# A nanobody against VapC, swap by swap

This site on the ribonuclease VapC asked a binder to cover exposed hydrophobic side chains, on and beside the target's strands, while also satisfying an aspartate and the backbone of the neighbouring loops. Every structure and binding outcome described here was predicted by computation rather than measured.

Target sequence: MIYLDSAAVIKMLRREEETPDLIAWLNDHGGVPLVSSVLVEVEVPRALRRAAPQALVGVPAVLGRLYRVEIDAGVRAAAGAYAEPLLRSLHAIHLATAETLARQAGGDFVAFVTYDRRLLEAAKAAGLAVASPGMN

Starting nanobody, numbered sequentially along the chain: QVQLQESGGGLVQAGGSLRLSCAASGYTVSDYFHAWYRQAPGKEREFVAAIFRKRLTFYADSVKGRFTISRDNAKNTVYLQMNSLKPEDTAVYYCAANRYSGGKPKRYWGQGTQVTVSS

In silico complex, binder last:
Amino acid sequence: MIYLDSAAVIKMLRREEETPDLIAWLNDHGGVPLVSSVLVEVEVPRALRRAAPQALVGVPAVLGRLYRVEIDAGVRAAAGAYAEPLLRSLHAIHLATAETLARQAGGDFVAFVTYDRRLLEAAKAAGLAVASPGMN
Amino acid sequence: QVQLQESGGGLVQAGGSLRLSCAASGYTVSDYFHAWYRQAPGKEREFVAAIFRKRLTFYADSVKGRFTISRDNAKNTVYLQMNSLKPEDTAVYYCAANRYSGGKPKRYWGQGTQVTVSS
């Protein structure tokens, strides 16, 4: 599976600098399930309403391609327990969700995809394979 | 040699149930993740459900709560239980076995089984 955070999902909905490289990378991993947190149902339309309201029409189609994981008690507890004080709450939920999935998928977990450098470093520190296609 | 054989398709009335089977040979089902796909006439093949090696499951929104994917390691078989069937579920259903190794996915397909849901 490939985990996408909200910033990665937004790049699928509107063309940004990294979008071509992200799409090419996803096509190289065709048939691998795309997953995220239910947070993207809130974060993605909220971000697009601010930055690109014309892209809102595409949200149902793109979210329909994702398996969106619930924020259960285990995920909430794990998200609250990260020692890094600069890891923000919504990033902690994405990371905890991805770590839970990686434990359950084993070798079937391909990558955590994010473009936030702090979250990228937190994911590496947690032992997750990471990707940020097109990021310098 | 890896082979997948689907069975259990057929004609069923709306609201009915079917169980599809994906019998695997040439590999151990617990070493791969499996998915069901379906293709209706004139449409692209779409994802239905997946089961990972440690039994984590995912479903397309259109089938959540109605379909259940499972795996029987002793029978080397993956199942799709389809309940509350609708005419829009009419398609050829394909089983796929997937393994991520060496940075590239490897995927094998079955031949498909027809499911027809009458109104």

Each mutant was compared with the parent, the best design up to that point. Swaps were always in the nanobody.

## Leu56Phe

Leu56, in CDR2, lay against the target's Gln104. With phenylalanine there, the mutant was predicted to bind worse. No reliable pose emerged, so a poor fit for the rigid ring could only be inferred.

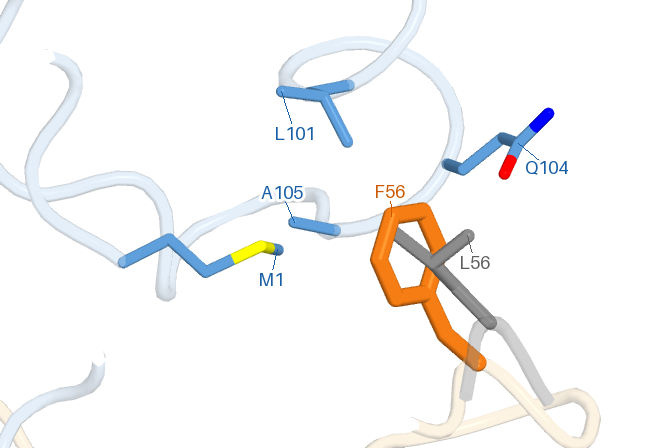
Leu56Phe, with the old side chain gray, the new one orange and target residues Met1, Leu101, Gln104 and Ala105 blue. Each close-up shows one of several predicted models, with close polar atoms joined by dashes; only those that persist from model to model count as bonds in the text.

## Phe33Leu

Leucine replaced Phe33 of CDR1, which rested on the target's loop residues Pro33 and Asp108. The modelled interface deteriorated. The nanobody could not be placed with confidence, leaving the cause unclear.

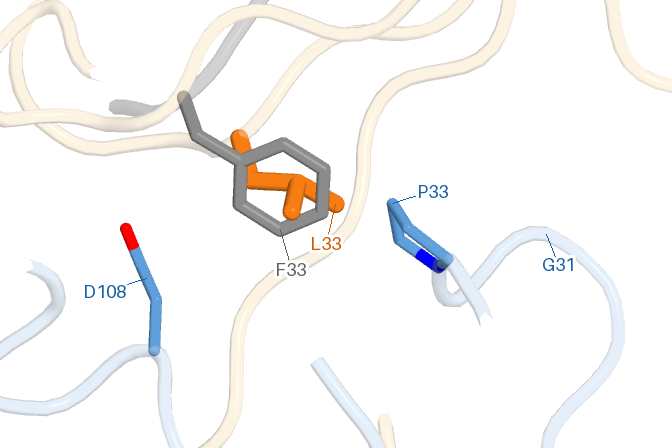
Phe33Leu beside the target's Gly31, Pro33 and Asp108.

## Arg53Phe

Arg53 in CDR2 touched the target's Gly107 and formed a salt bridge with its Asp108. Swapping in phenylalanine weakened the modelled interaction. The pose became uncertain, plausibly because a neutral ring cannot pair with a carboxylate as arginine does.

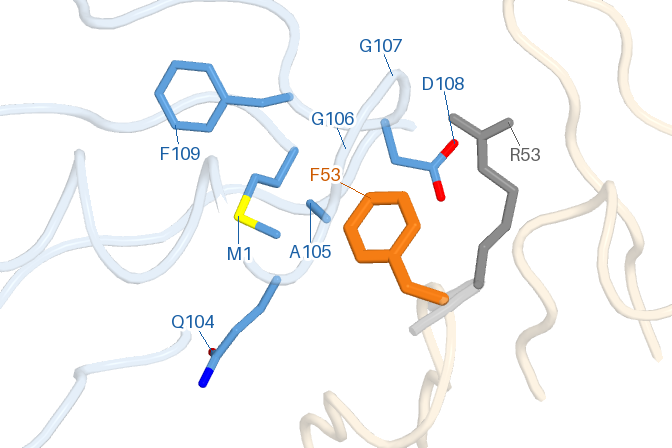
Arg53Phe, laid onto the parent's pose, near the target's Met1 and Gln104 through Phe109.

## Phe33Val

Valine took the place of the Phe33 ring over the target's Pro33 and Asp108. This mutant was predicted to bind better and became the parent. Valine kept both contacts, while the nanobody's Ala50 reached the target's Pro33 and its Asn98 hydrogen-bonded to the target's Gly31 backbone. Less favorably, binder Asp61 approached the like-charged Glu41 of the target. The short, branched side chain may have let neighbours settle closer, although the leucine result argued against size alone.

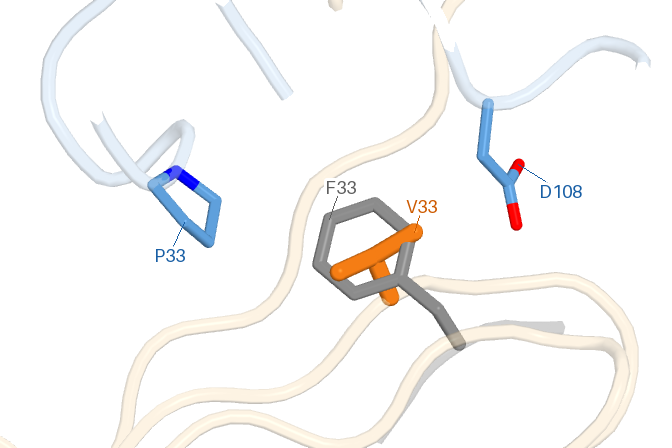
Phe33Val with the target's Pro33 and Asp108.

## Asn98Gly

Asn98 in CDR3, bonded to the target's Gly31 backbone and touching its Val32, was cut back to glycine. Predicted binding worsened. Glycine made no lasting contact, and the nanobody's Arg107 and Trp109 released the target's Asp28 and Gly31, respectively. The asparagine had probably helped hold CDR3 in place.

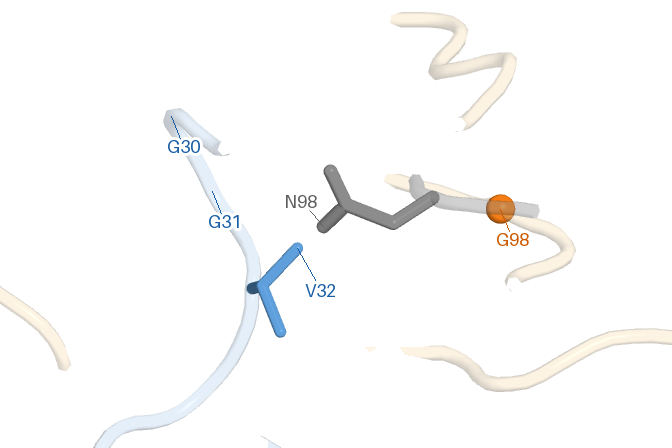
Asn98Gly beside the target's Gly30, Gly31 and Val32.

## Arg55Gly, Lys106Ser and Arg107Gly

Arg55 in CDR2 and Arg107 in CDR3 became glycines, and Lys106 became serine. Only Arg107 had steadily engaged the target, bonding to the backbone of Asn27 and Asp28 and touching Gly30. The modelled interface improved greatly, and all three swaps were carried forward. None of the new residues held a steady contact, so contacts did not explain the gain. Reduced positive charge or freer loops may have contributed.

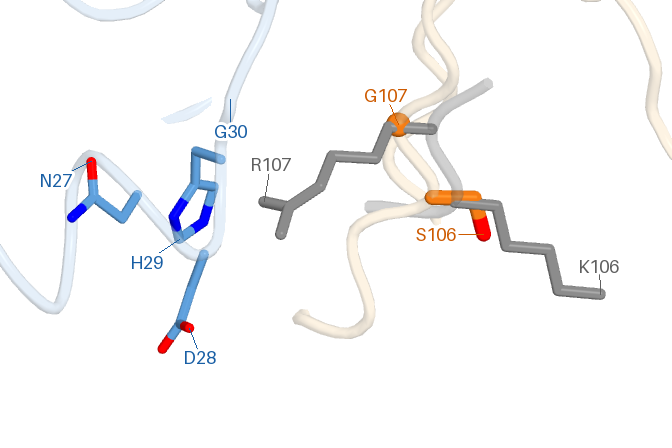
Arg107Gly and Lys106Ser near the target's Asn27 through Gly30.

## Phe52Met

Phe52 in CDR2 spanned the target's Met1, Pro33 and Asp108. With methionine instead, the modelled interaction got weaker. Only the Asp108 contact survived, and the nanobody's Phe58 lost the target's Val35. A flexible chain apparently covered this patch less well than a flat ring.

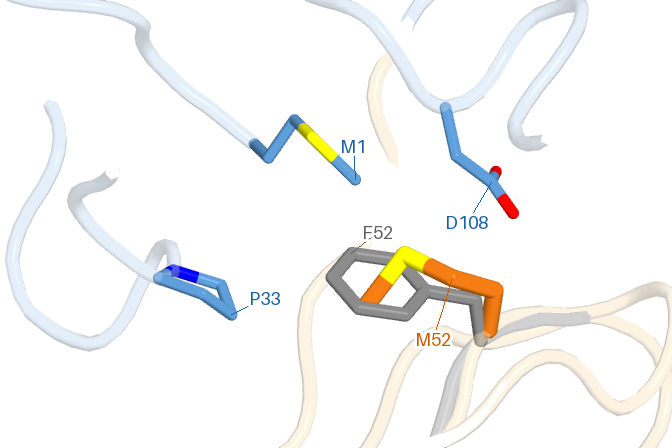
Phe52Met with the target's Met1, Pro33 and Asp108.

## Val33Lys, Asn98Tyr and Pro105Asn

Lysine replaced Val33, which touched the target's Pro33 and Asp108. In CDR3, tyrosine replaced Asn98 at the target's Gly31 and Val32, and asparagine replaced Pro105 at its His29. The mutant was predicted to bind far worse and had no dependable pose. Burying a lysine or losing proline's rigidity could have been costly, but neither was tested alone.

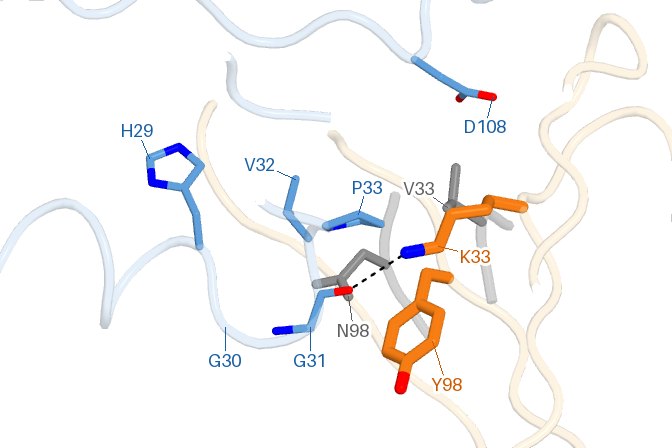
Val33Lys and Asn98Tyr near the target's His29 through Pro33 and Asp108.

## Leu56Trp

Leu56, which now only grazed the target's Met1 and Gln104, became tryptophan. The modelled interface deteriorated sharply. The indole pressed against the target's Met1, Gln104 and Ala105, but framework Phe47 lost its backbone hydrogen bond to the target's Gly64 and its contact with Tyr67. The added bulk seemed to lever the framework away.

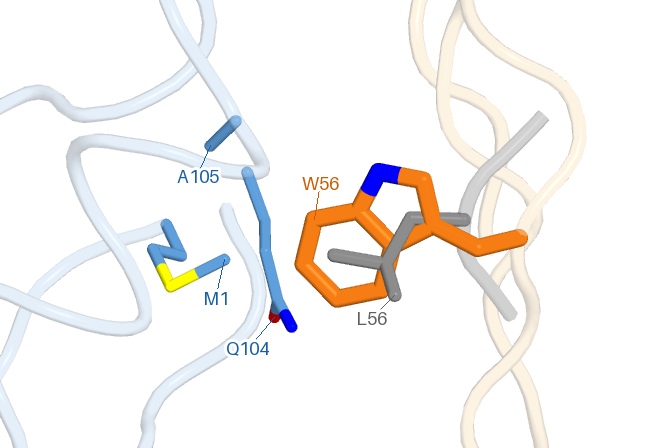
Leu56Trp with the target's Met1, Gln104 and Ala105.

## Val33Lys, Arg53Asn and Leu56Phe

Lysine and asparagine replaced Val33 and Arg53, both partners of the target's Asp108, while phenylalanine replaced the lightly engaged Leu56. The modelled interaction became much weaker, with no trustworthy pose. Losing the salt bridge was a likely contributor, and Leu56Phe had already been unfavorable alone.

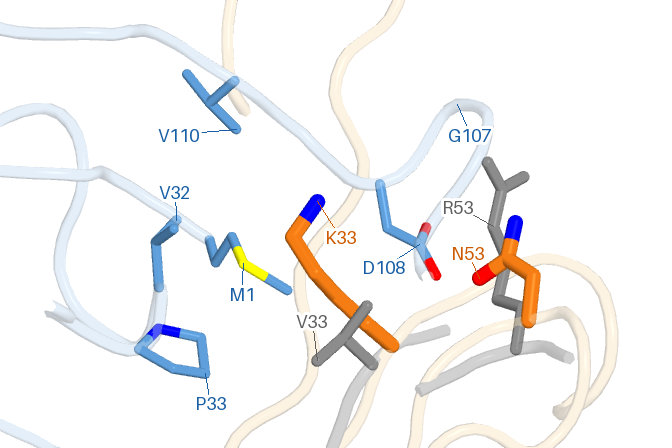
Arg53Asn and Val33Lys near the target's Pro33, Gly107 and Asp108.

## Val33Tyr, Arg53His and Lys54Pro

Here Val33 and Arg53, at the target's Asp108, became tyrosine and histidine, and Lys54, which brushed the target's Gln104 and Gly106, became proline. Predicted binding fell steeply. No convincing pose remained to show why, though histidine is mostly neutral and proline may have distorted CDR2.

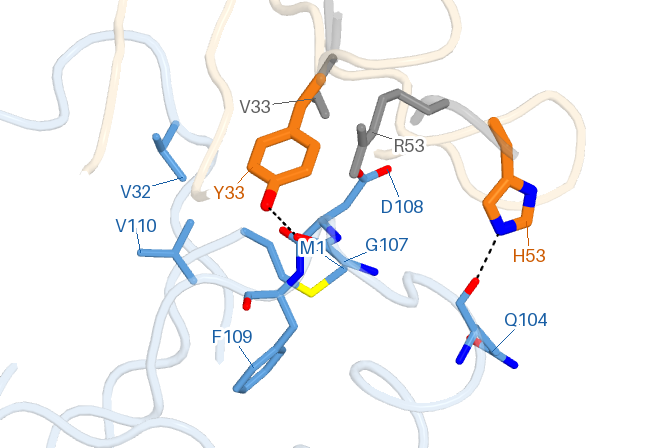
Val33Tyr and Arg53His near the target's Val32, Gly107 and Asp108.

## Phe52Val, Ala96His and Asn98Glu

Valine replaced Phe52 over the target's Met1, Pro33 and Asp108. Ala96, which skimmed the target's Gly31, became histidine, and Asn98, bonded to that glycine, became glutamate. The modelled interface was far poorer and the placement unreliable. Plausible causes included the missing ring and a new negative charge near the target's Asp108.

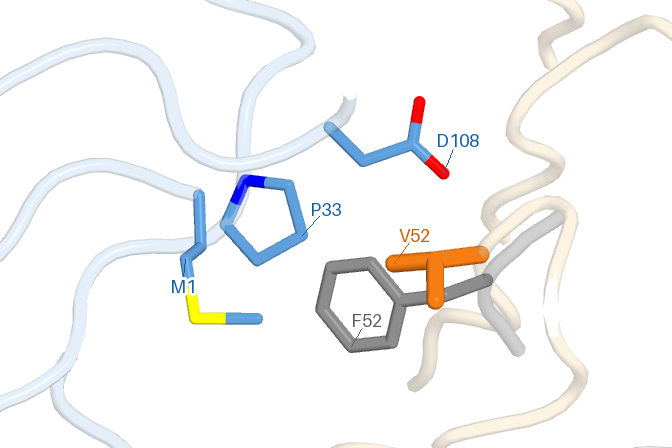
Phe52Val with the target's Met1, Pro33 and Asp108.

## Ala50Gly, Phe58Trp and Tyr59Trp

In CDR2, Ala50 became glycine, and Phe58 and Tyr59 became tryptophans. Ala50 had touched the target's Pro33, and Phe58 had covered its Met1, Val35, Tyr67 and Leu101, while Tyr59 just reached that tyrosine. The mutant was predicted to bind worse. Both tryptophans met the target's Tyr67, but the pose shifted, and Trp58 traded the rest of its patch for the target's Pro33. The nanobody's Gly50 and Val33 disengaged, and its Tyr37 lost a hydrogen bond to the target's Gly31 as its Tyr100 gained one. The rearrangement apparently cost more than it returned.

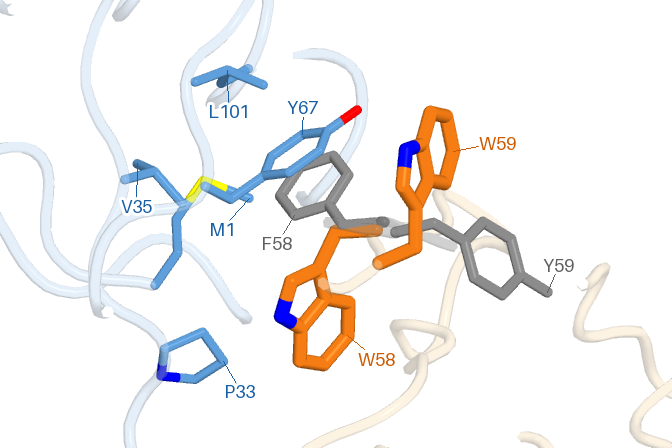
Phe58Trp and Tyr59Trp with the target's Met1, Pro33, Val35, Tyr67 and Leu101.

## Arg53Phe in a later parent

By now Arg53 held the target's Asp108 through a backbone hydrogen bond as well as the salt bridge. Phenylalanine here made the modelled interaction far weaker. The pose was again unresolved, consistent with the charge pair acting as an anchor.

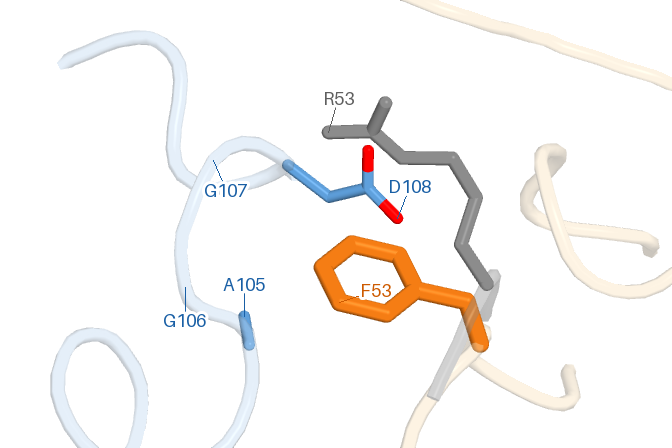
Arg53Phe beside the target's Ala105 through Asp108.

## Phe58Trp, Tyr59Val and Asn98Tyr

Phe58, on the target's hydrophobic patch, became tryptophan; Tyr59, at the edge of the target's Tyr67, became valine; and Asn98, at the target's Gly31 and Val32, became tyrosine. The modelled interface improved, making this mutant the parent.

Trp58 retained the target's Met1, Val35, Tyr67 and Leu101 and added Pro33, which the nanobody's Val33 and Ala50 gave up. Val59 stayed marginal. Tyr98 hydrogen-bonded to the target backbone at Met1 and Asp108 and lay against Val32, Pro33 and Val110. Binder Tyr100 and Pro105 also gained the target's Phe109 and Val110, respectively. The larger aromatics probably filled the site more fully, but each had also appeared in a weaker combination, and neither could be credited alone.

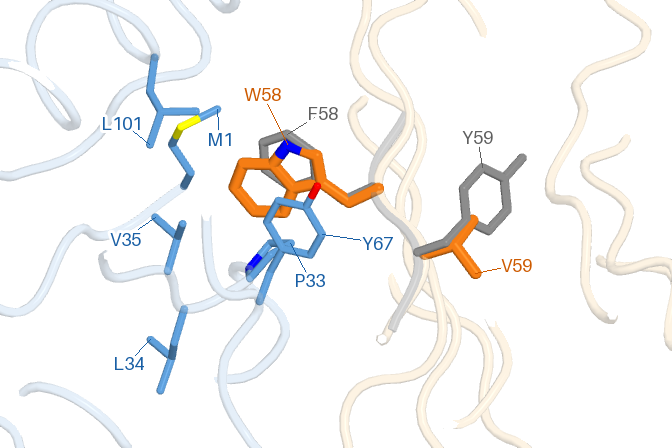
Phe58Trp and Tyr59Val with the target's Met1, Pro33, Val35, Tyr67 and Leu101.

## Tyr100Leu

Leucine replaced Tyr100 of CDR3, which leaned on the target's Phe109 and Val110. Predicted binding was about the same, and the parent was kept. Leu100 touched the target's Asp108 and Val110; binder Glu44 gained target Ala61, while binder Lys104 lost target Asp28. The ring appeared dispensable here.

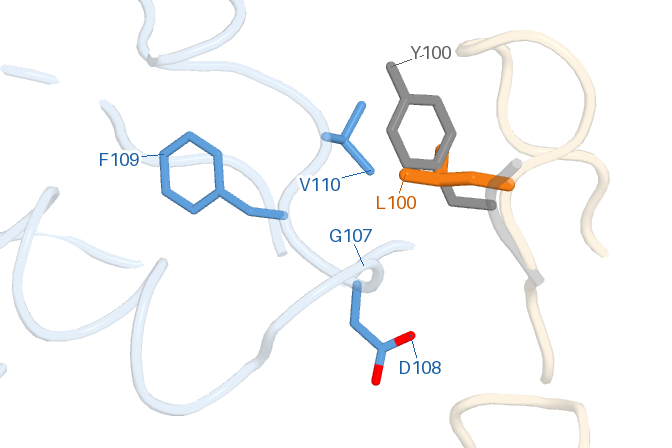
Tyr100Leu beside the target's Gly107 through Val110.

## Leu56Ile

Leu56, still in glancing contact with the target's Met1 and Gln104, became isoleucine. The modelled interaction was essentially unchanged, so leucine stayed. Isoleucine settled against the target's Gln104, presumably tolerated because it added no bulk.

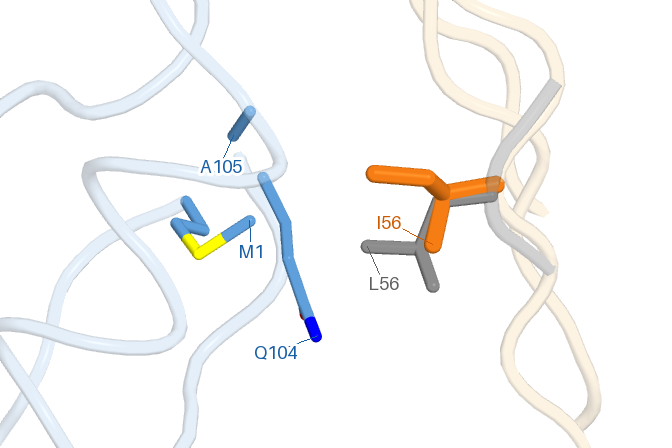
Leu56Ile with the target's Met1, Gln104 and Ala105.

## Val33Ile, Phe52Tyr and Lys104Gly

Isoleucine replaced Val33 at the target's Asp108, tyrosine replaced Phe52 at its Met1 and Asp108, and glycine replaced CDR3's Lys104 at the target's Asp28. The mutant was predicted to bind much worse and lacked a credible pose. Even small additions may have crowded the target's Asp108, though the lost lysine could also have mattered.

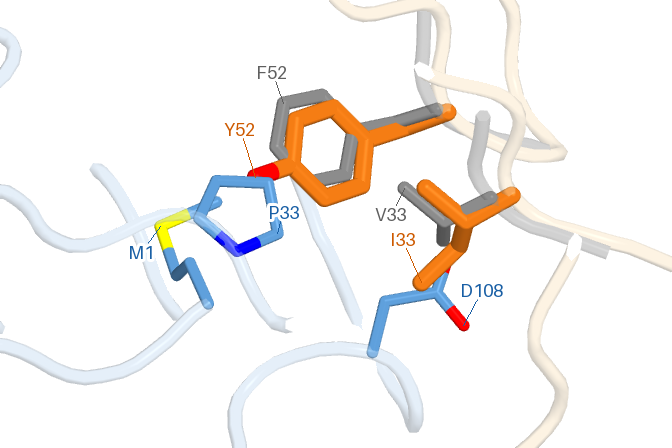
Phe52Tyr and Val33Ile near the target's Met1, Pro33 and Asp108.

## What VapC asked of a binder

The best design carried Phe33Val, Arg55Gly, Phe58Trp, Tyr59Val, Asn98Tyr, Lys106Ser and Arg107Gly. It was predicted to bind far better than the start, with a confidently modelled interface.

Final sequence: QVQLQESGGGLVQAGGSLRLSCAASGYTVSDYVHAWYRQAPGKEREFVAAIFRKGLTWVADSVKGRFTISRDNAKNTVYLQMNSLKPEDTAVYYCAAYRYSGGKPSGYWGQGTQVTVSS

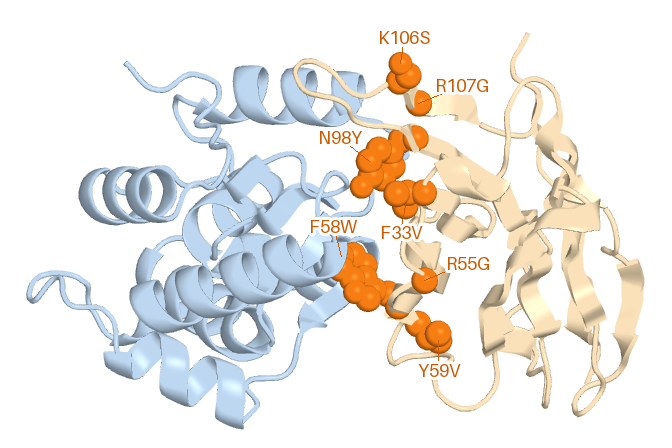
The final complex, with the target pale blue, the nanobody pale orange and side chains that differ from the start as orange spheres.

The predictions favored an aromatic core on the nanobody: Phe52 against the target's Met1, Trp58 across its hydrophobic patch, and Tyr98 combining packing with hydrogen bonds to the target backbone. For the target's Asp108, they favored arginine at binder position 53 and a compact valine at 33. The framework also took part, with Tyr37 and Phe47 bonding to the target backbone at Gly31 and Gly64.

Binder position 56 suited a modest aliphatic side chain, and 100 accepted tyrosine or leucine. Small neutral residues were preferred, as a group, to basic ones at 55, 106 and 107. The models argued against aromatics at 56, glycine at 98, and losing either the ring at 52 or the charge at 53. Extra local packing was not rewarded when it came at the expense of the framework's hold on the target.